Side-chain replacements in a nanobody against ribonuclease VapC

The target was a VapC ribonuclease from the Terrabacteria group, a member of a family known from bacterial toxin-antitoxin systems. The site was largely helical, with hydrophobic residues flanked by charged ones. All structures and binding effects were computed, not measured.

Target sequence: MANHAPVAYLDSSALIKLVIPEPESDALRVSLARWDRHAASALVRTEVVRAVVRVDGAARDPARLVVRALTLIAVSDEILDHAAELEPSGLRTLDSVHLASALALGDVLGPFVTYDVRLQDAARAAGLDVVAPG

Starting nanobody: EVQLVESGGGLVQAGGSLRLSCAASGSISRMFAVGWYRQAPGKQRVVVASIGIFGNKDYSNSVKGRFTISRDNAKNTVYLQMNSLKPEDTAVYYCWLETLFGKNYWGQGTQVTVSS

Predicted starting complex, target first:
Amino acid sequence: MANHAPVAYLDSSALIKLVIPEPESDALRVSLARWDRHAASALVRTEVVRAVVRVDGAARDPARLVVRALTLIAVSDEILDHAAELEPSGLRTLDSVHLASALALGDVLGPFVTYDVRLQDAARAAGLDVVAPG
Amino acid sequence: EVQLVESGGGLVQAGGSLRLSCAASGSISRMFAVGWYRQAPGKQRVVVASIGIFGNKDYSNSVKGRFTISRDNAKNTVYLQMNSLKPEDTAVYYCWLETLFGKNYWGQGTQVTVSS
């Protein structure tokens, strides 16, 4: 059986902490170093850049560097349709796309890294290994 | 996988100058931080200077005003200009970088010896 290197999936809340220094940022980087591969939804090309610029315009280029270093999962028709079905119904649209994107990794998915409590709850209910180093 | 190769160390008289260089096998413009540590015999390896993701430069108190860190992203090279050297600066100097996802890479080190 081939041993596939697991992939750490990060949502926007985690990615923002890699750009904007916050109390959790150091612990997050220490944790992420345990994996060789890091992935996110292609949505983060827009979502993360816009979010960090609202805090500090100087963060635009650092955010773009972080996004370039990720394996980006395309927002396919299958992911969009799956995201539409995810529980609970109150999960925000972009959070549901993140969750569906992580689920699409299947057996190679390692940790699901998010600091959004509602997304954490949804991901745990879906059986994912939820991590929020702090 | 990133390899780091330091050069420019040597023997210098107190008050003199040296310029250290560190050539990286990969892009340094994509790193969370790049910089220099040093280790005197029997002592812990400690930070000397670093450049972070925002371009900010940080120096230990013992070297502020005497050392200048810089980088050339096109050459994937980090530099440490060391002026007004003191015998207390004698150490092995290590190039270091940290990736955006927290991995650390170290060079093999270059000896700097400052004679009084």
């Amino acid at each position: 059986m081939a041993n596939h290197a697991p992939v750490a999936y990060l949502d926007s809340s985690a990615l923002i902490k890699l750009v904007i220094p916050e109390p959790e940022s150091d612990a997050l980087r220490v944790s992420l170093a345990r994996w060789d591969r890091h992935a996110a939804s292609a949505l983060v090309r827009t979502e993360v850049v816009r979010a960090v610029v609202r805090v500090d315009g100087a963060a635009r280029d650092p955010a773009r560097l972080v996004v370039r270093a990720l394996t980006l999962i395309a927002v396919s028709d299958e992911i969009l349709d799956h995201a539409a079905e995810l529980e609970p119904s109150g999960l925000r649209t972009l959070d549901s796309v993140h969750l569906a994107s992580a689920l699409a990794l299947g057996d190679v998915l390692g940790p699901f890294v998010t600091y959004d409590v509602r997304l954490q709850d949804a991901a745990r209910a879906a059986g994912l290994d939820v991590v929020a180093p702090g | 996988e990133v390899q780091l190769v330091e050069s420019g160390g040597g023997l210098v008289q107190a008050g003199g100058s040296l310029r250290l260089s560190c050539a990286a096998s990969g892009s340094i413009s994509r790193m969370f931080a790049v910089g220099w540590y040093r280790q005197a015999p029997g002592k812990q390896r400690v930070v000397v200077a670093s450049i972070g993701i925002f371009g900010n430069k940080d120096y230990s108190n013992s070297v502020k005003g005497r050392f200048t860190i810089s980088r050339d992203n096109a050459k994937n090279t980090v530099y440490l200009q060391m002026n007004s050297l003191k015998p207390e600066d004698t150490a092995v100097y290590y190039c270091w970088l940290e990736t955006l996802f927290g991995k650390n890479y170290w060079g093999q080190g270059t000896q700097v010896t400052v004679s009084s």

Both chains were numbered sequentially, without an antibody numbering scheme. Every replacement was in the binder and was made on the running best, initially the starting nanobody.

The first variant was Leu100→Phe in CDR3, where the leucine packed on target Leu65 and Val66. Our model suggested that recognition of the target was essentially unaffected. Phenylalanine met the same two residues, so the patch apparently had room for a ring but offered it nothing extra. Leucine was kept.

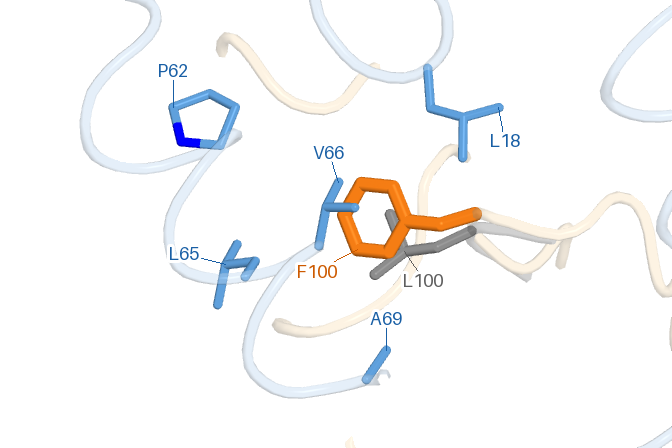
Leu100→Phe beside target Leu65 and Val66, with the old side chain gray, the new one orange and target residues blue. Each close-up shows one of several predicted models, with close polar atoms joined by dashes; the text follows the consensus of the predictions, so the two can differ.

Phe32→Pro replaced a CDR1 ring that lay against target Arg29. The predicted binding verdict: greatly worsened. The variant had no reliable pose and was dropped. Proline lacks a flat face for arginine to rest on and restricts the backbone, and either could have mattered.

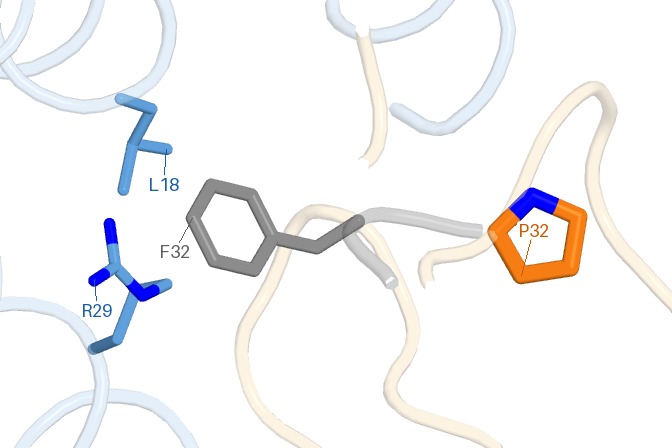
Phe32→Pro, overlaid on the earlier pose, near target Leu18 and Arg29.

Arg30→Asn, Ile53→Leu, Phe101→Gly and Lys103→Asn came together. Binder Arg30 sat near the like-charged target Arg68, and Ile53 touched target Pro62. Phe101 nestled among target Leu18, Leu32, His38, Ala69 and Leu70, with a backbone-to-backbone hydrogen bond to target Ala33. Lys103 rested on that alanine and formed a salt bridge with target Asp36. Relative to the running best, predicted binding deteriorated sharply. No credible complex emerged, and the set was discarded. Emptying the hydrophobic pocket around Phe101 was a plausible cause, though not an isolated one.

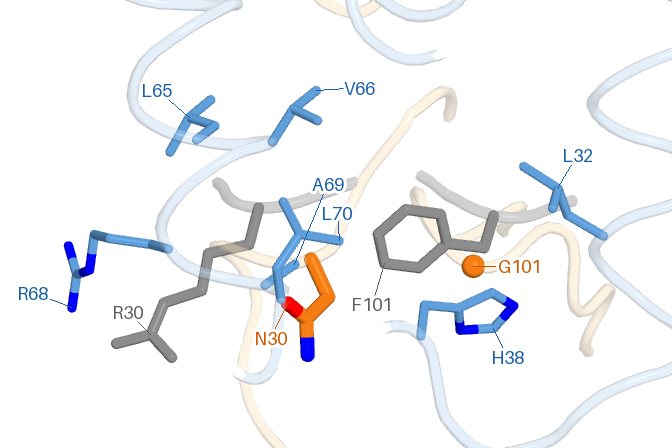
Phe101→Gly and Arg30→Asn, overlaid on the earlier pose, with target Leu32, His38, Arg68 and Leu70.

The next variant combined Ser29→Met, Ile53→His, Leu100→Ser and Lys103→His. Binder Ser29 grazed target Leu65, while the other three held target Pro62, the Leu65/Val66 patch and Ala33/Asp36, respectively. The model suggested little change in recognition. The pose shifted, however. Met29 had no steady partner, His53 packed on target Arg29, and Ser100 made only glancing contacts. His103 lay on target Ala33 and hydrogen-bonded to the backbone of Ala33 and Trp35. Binder Phe32 left target Arg29, Phe54 traded target Ala58 for Val19, and binder Arg30 and Met31 settled on target Leu65. These gains may have offset the losses. The running best stayed.

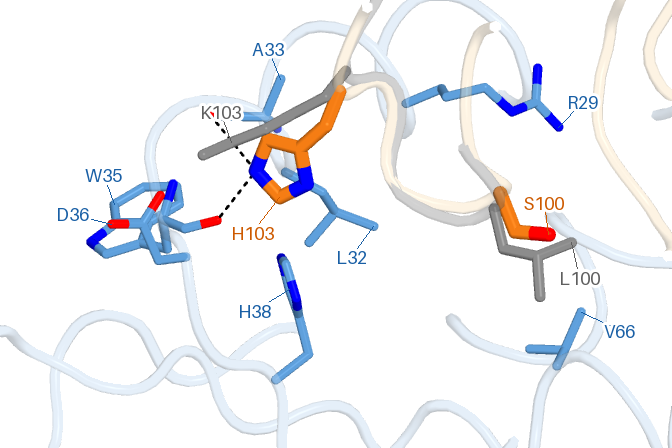
Lys103→His and Leu100→Ser with target Arg29, Ala33, Trp35, Asp36 and Val66.

Gly102→Arg altered a CDR3 residue that only brushed target Arg29 and Ala33. The computed verdict on binding: much worsened. No dependable pose was found, and glycine stayed. A long cationic side chain may have crowded the target helix, repelled its Arg29 or disturbed a loop shape that needed glycine.

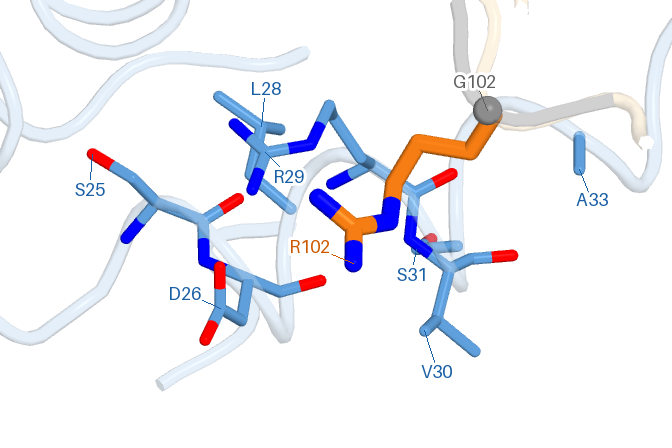
Gly102→Arg, overlaid on the earlier pose, beside target Asp26, Arg29 and Ala33.

Arg30→Lys, Phe32→Leu, Phe54→Tyr and Lys103→Gly were tried as a set. The old residues lay, in order, near target Arg68, on Arg29, across Ala58, Ala59 and Pro62, and against Ala33 and Asp36. Predicted binding fell far below the running best. The pose was uncertain, and the set was not kept. Losing both the ring at 32 and the salt bridge at 103 could explain this, but the four effects could not be separated.

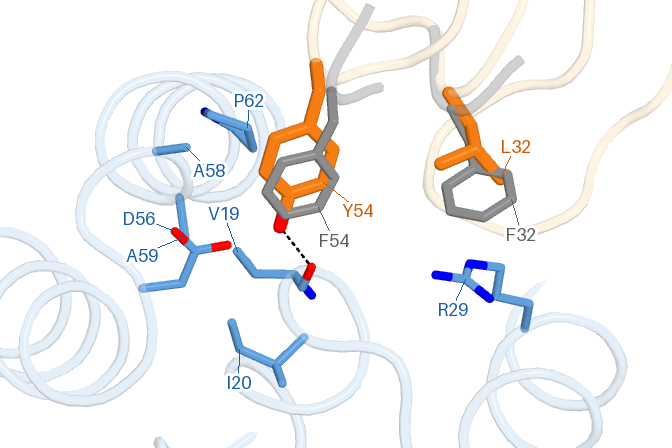
Phe54→Tyr and Phe32→Leu with target Val19, Arg29, Ala58, Ala59 and Pro62.

Ser29→Thr added a methyl group to the CDR1 residue that skimmed target Leu65. Our model suggested that recognition was about the same. Threonine touched that leucine just as lightly, consistent with a peripheral position, and serine was retained.

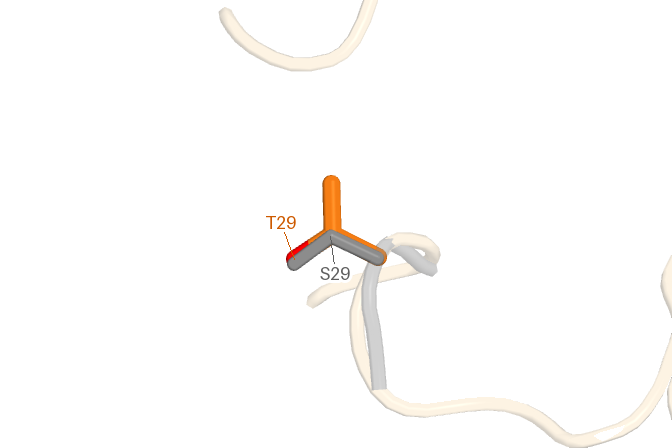
Ser29→Thr, with no target residue close enough to be drawn.

Phe32→Asp exchanged the ring on target Arg29 for a carboxylate. The predicted verdict: binding greatly worsened. The model could not place this variant with confidence, and it was dropped. An opposite charge seemed no substitute for ring packing, perhaps because aspartate is short and binder Glu98 already paired with that arginine.

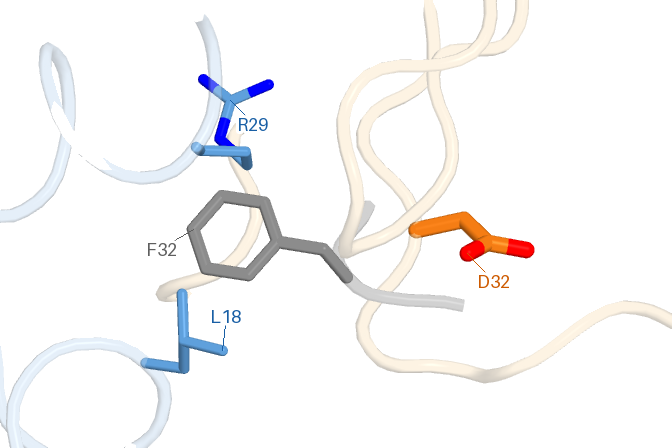
Phe32→Asp near target Leu18 and Arg29.

Phe32→Ile, Ile53→Trp, Glu98→Ser and Gly102→Thr followed. Binder Phe32 packed on target Arg29, Glu98 formed a salt bridge with it, and Gly102 lay lightly against it; Ile53 touched target Pro62. Against the running best, computed binding deteriorated severely. There was no trustworthy pose, and nothing was carried forward. Target Arg29 had lost both main partners, although added bulk at 53 or 102 might also have hurt.

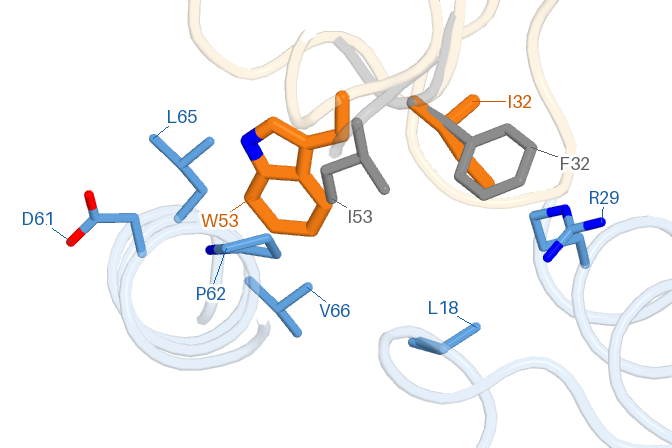
Ile53→Trp and Phe32→Ile, overlaid on the earlier pose, with target Arg29, Pro62 and Leu65.

Another variant joined Ser29→Phe, Ile53→Phe, Leu100→Thr and Lys103→Asp. The first three positions lined target Pro62, Leu65 and Val66, and the lysine paired with target Asp36. The model suggested that recognition was strongly hindered. No convincing pose formed, and the set was dropped. Turning a salt bridge into two neighbouring acids was one possible reason, and reduced packing at 100 another.

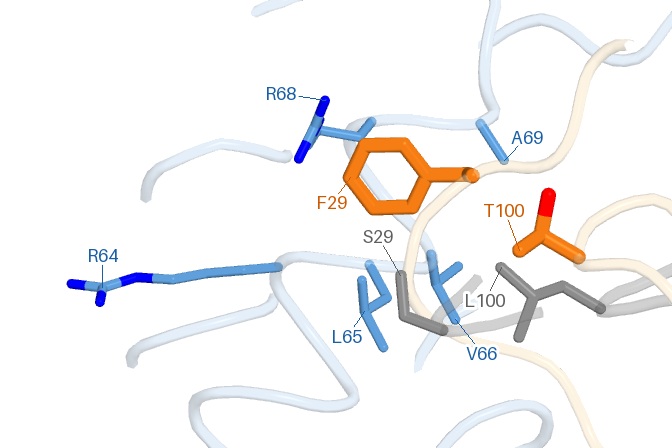
Leu100→Thr and Ser29→Phe, overlaid on the earlier pose, with target Leu65, Val66 and Ala69.

Phe32→His put imidazole in place of the phenyl ring on target Arg29. The predicted binding verdict: improved. Histidine kept the packing and added a hydrogen bond to the arginine, while binder Ile53 gained contact with target Leu65. A flat ring that can also accept a hydrogen bond probably suited the guanidinium group better than a nonpolar ring or an acid. This became the running best.

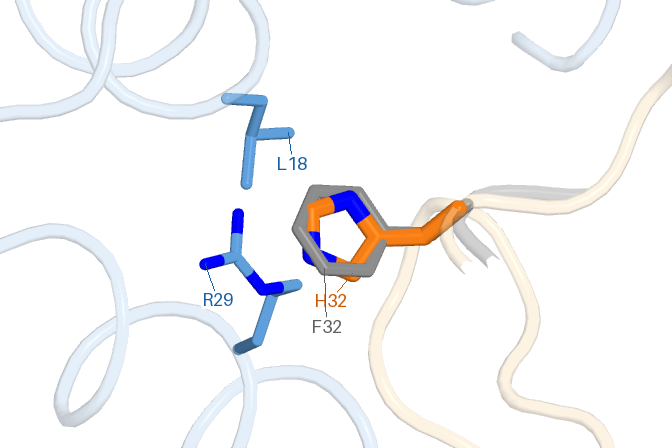
Phe32→His near target Leu18 and Arg29.

Gly102→Arg was tried again, now alongside His32, at the position that skimmed target Arg29 and Ala33. Relative to the new running best, predicted binding deteriorated sharply. The pose was again unreliable, supporting the inference that this spot disfavored bulk or positive charge. Glycine remained.

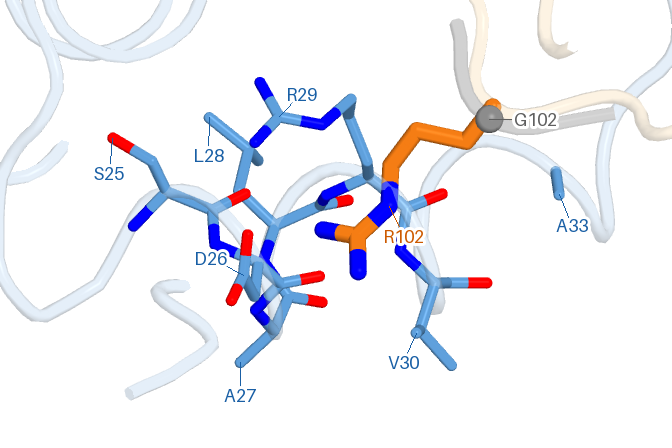
Gly102→Arg, overlaid on the earlier pose, beside target Asp26, Arg29, Val30 and Ala33.

Arg30→Asn, His32→Asp, Phe101→Gly and Lys103→Glu were then combined. Binder Arg30 lay on target Leu65 near Arg68, His32 engaged target Arg29, Phe101 filled the pocket, and Lys103 paired with target Asp36. Our model suggested that recognition was severely hindered. No pose could be trusted, and the variant was discarded. Aspartate at 32 had already been costly alone, and the vacated pocket and reversed charge may have added to that.

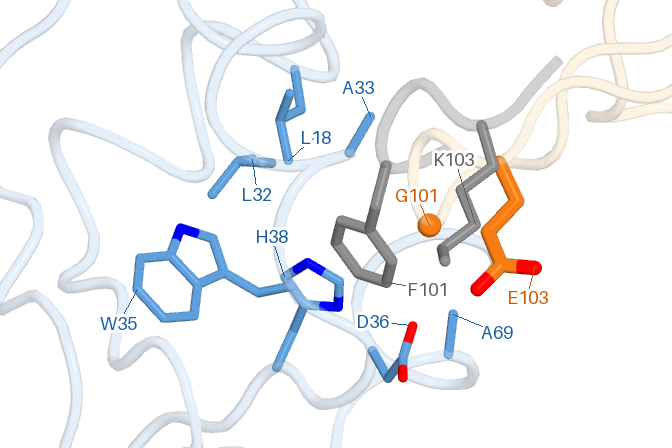
Phe101→Gly and Lys103→Glu, overlaid on the earlier pose, with target Leu18, Leu32, Asp36 and His38.

Leu100→Thr, on its own, shortened the side chain covering target Leu65 and Val66. The computed verdict: binding much worsened. Threonine touched target Val66 and Ala69 but no longer Leu65. Covering that leucine seemed to matter in this pose; the earlier serine had been tolerated amid other replacements, in a shifted pose where binder Arg30 and Met31 covered it. Leu100 was kept.

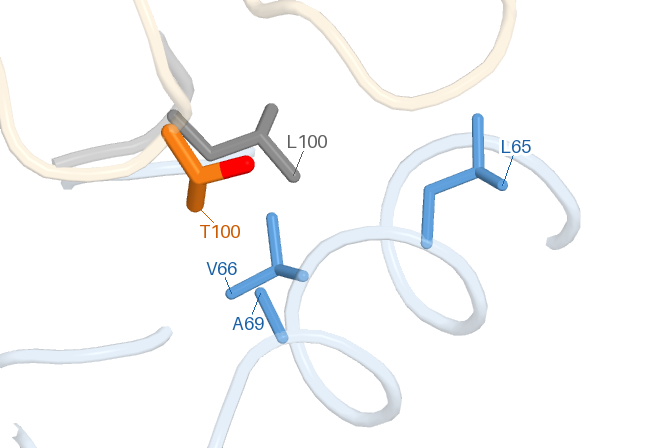
Leu100→Thr with target Leu65, Val66 and Ala69.

Arg30→Val, Glu98→Trp, Leu100→Phe and Gly102→Lys came next. Binder Arg30 and Leu100 shared target Leu65, Glu98 formed the salt bridge with target Arg29, and Gly102 bordered that arginine. Predicted binding dropped far below the running best. The complex was poorly defined, and the set was dropped. Since phenylalanine at 100 had been neutral alone, the lost salt bridge and the cation at 102 were likelier causes.

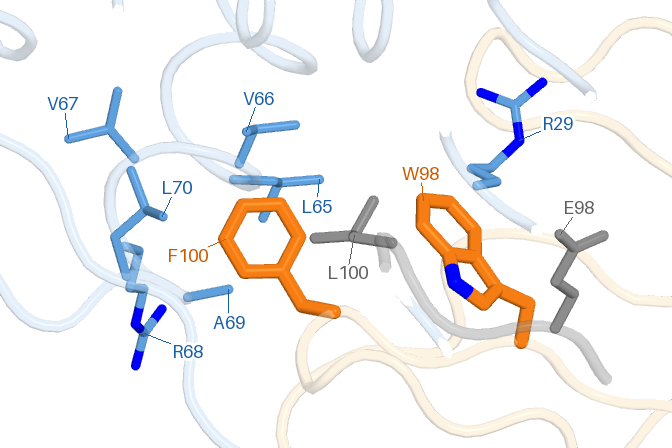
Leu100→Phe and Glu98→Trp, overlaid on the earlier pose, with target Arg29, Leu65 and Val66.

Phe101→Met placed a flexible chain where the ring had met target Leu18, Leu32, His38, Ala69 and Leu70. The model suggested that this hindered recognition. Methionine preserved the backbone hydrogen bond to target Ala33 but lost target Leu32 and Ala69. The broader ring probably filled the pocket more completely, and it was retained.

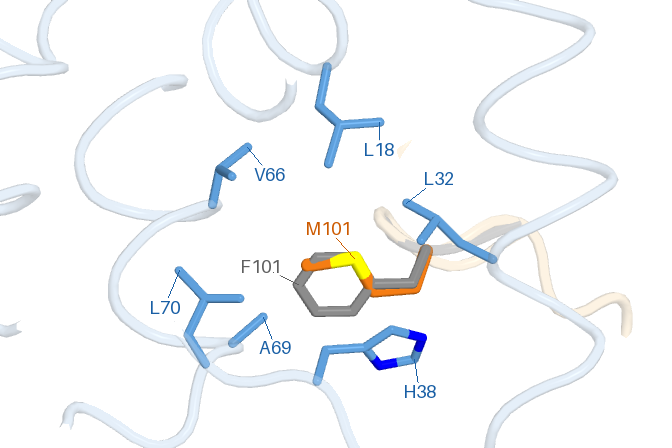
Phe101→Met among target Leu18, Leu32, His38, Ala69 and Leu70.

Phe54→Tyr, on its own, added a hydroxyl to the CDR2 ring lying across target Ala58, Ala59 and Pro62. The predicted verdict on binding: improved. Tyrosine kept all three contacts and hydrogen-bonded to the backbone of target Val19, apparently gaining a polar anchor at no cost in packing. Its earlier appearance among other replacements had concealed any such benefit. This variant became the running best.

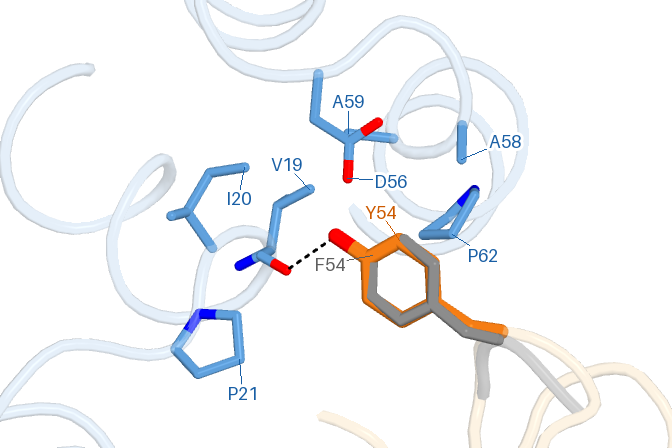
Phe54→Tyr with target Val19, Ala58, Ala59 and Pro62.

Arg30→Asn, Gly52→Asn, Ile53→Leu and Lys57→Ile were applied together. Binder Arg30 pressed against the like-charged target Arg68, Ile53 packed on target Pro62 and Leu65, and Gly52 and Lys57 had no steady target contact. Relative to the running best, predicted binding improved. Asn30 only grazed target Leu65, Leu53 kept both packing partners, and Asn52 and Ile57 still had none. Relief of charge repulsion was a reasonable explanation, but no replacement was isolated, and contacts did not account for any effect at 52 or 57. All four were carried forward.

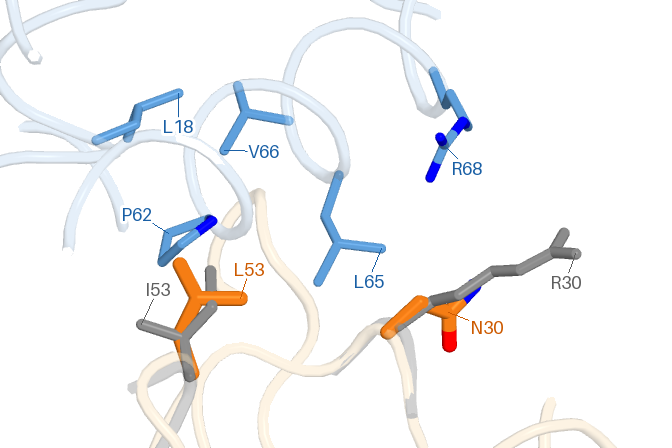
Ile53→Leu and Arg30→Asn with target Pro62, Leu65 and Arg68.

That variant was the overall best, carrying Arg30→Asn, Phe32→His, Gly52→Asn, Ile53→Leu, Phe54→Tyr and Lys57→Ile. Its interface was modelled with confidence, and it was predicted to bind far better than the starting nanobody.

Final nanobody: EVQLVESGGGLVQAGGSLRLSCAASGSISNMHAVGWYRQAPGKQRVVVASINLYGNIDYSNSVKGRFTISRDNAKNTVYLQMNSLKPEDTAVYYCWLETLFGKNYWGQGTQVTVSS

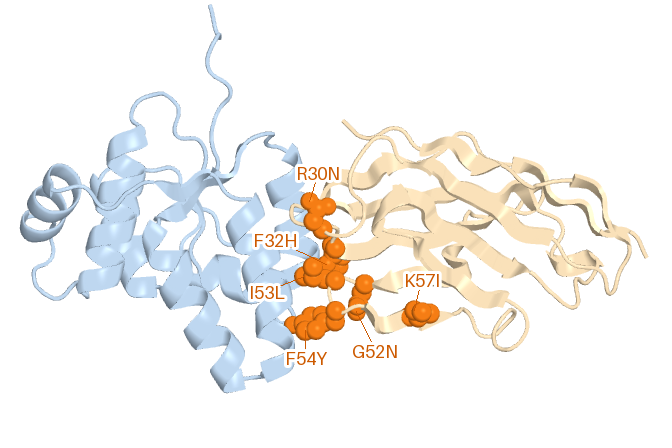
The whole final complex, with the target pale blue, the binder pale orange and side chains that differ from the start as orange spheres.

For this target, the predictions favored a hydrophobic centre bordered by polar contacts. In CDR3, they favored phenylalanine at 101 for the pocket around target Leu18, Leu32 and His38, and leucine or phenylalanine at 100 over target Leu65 and Val66. In CDR2, they favored an aliphatic residue at 53 on target Pro62 and Leu65, and tyrosine at 54 reaching the target Val19 backbone. Target Arg29 was best met by a hydrogen-bonding ring, binder His32, alongside Glu98, and target Asp36 by binder Lys103, although neither salt bridge was tested alone. The predictions disfavored proline or aspartate at 32, threonine at 100, a slimmer side chain at 101, arginine in place of Gly102 and, more tentatively, a positive charge facing target Arg68.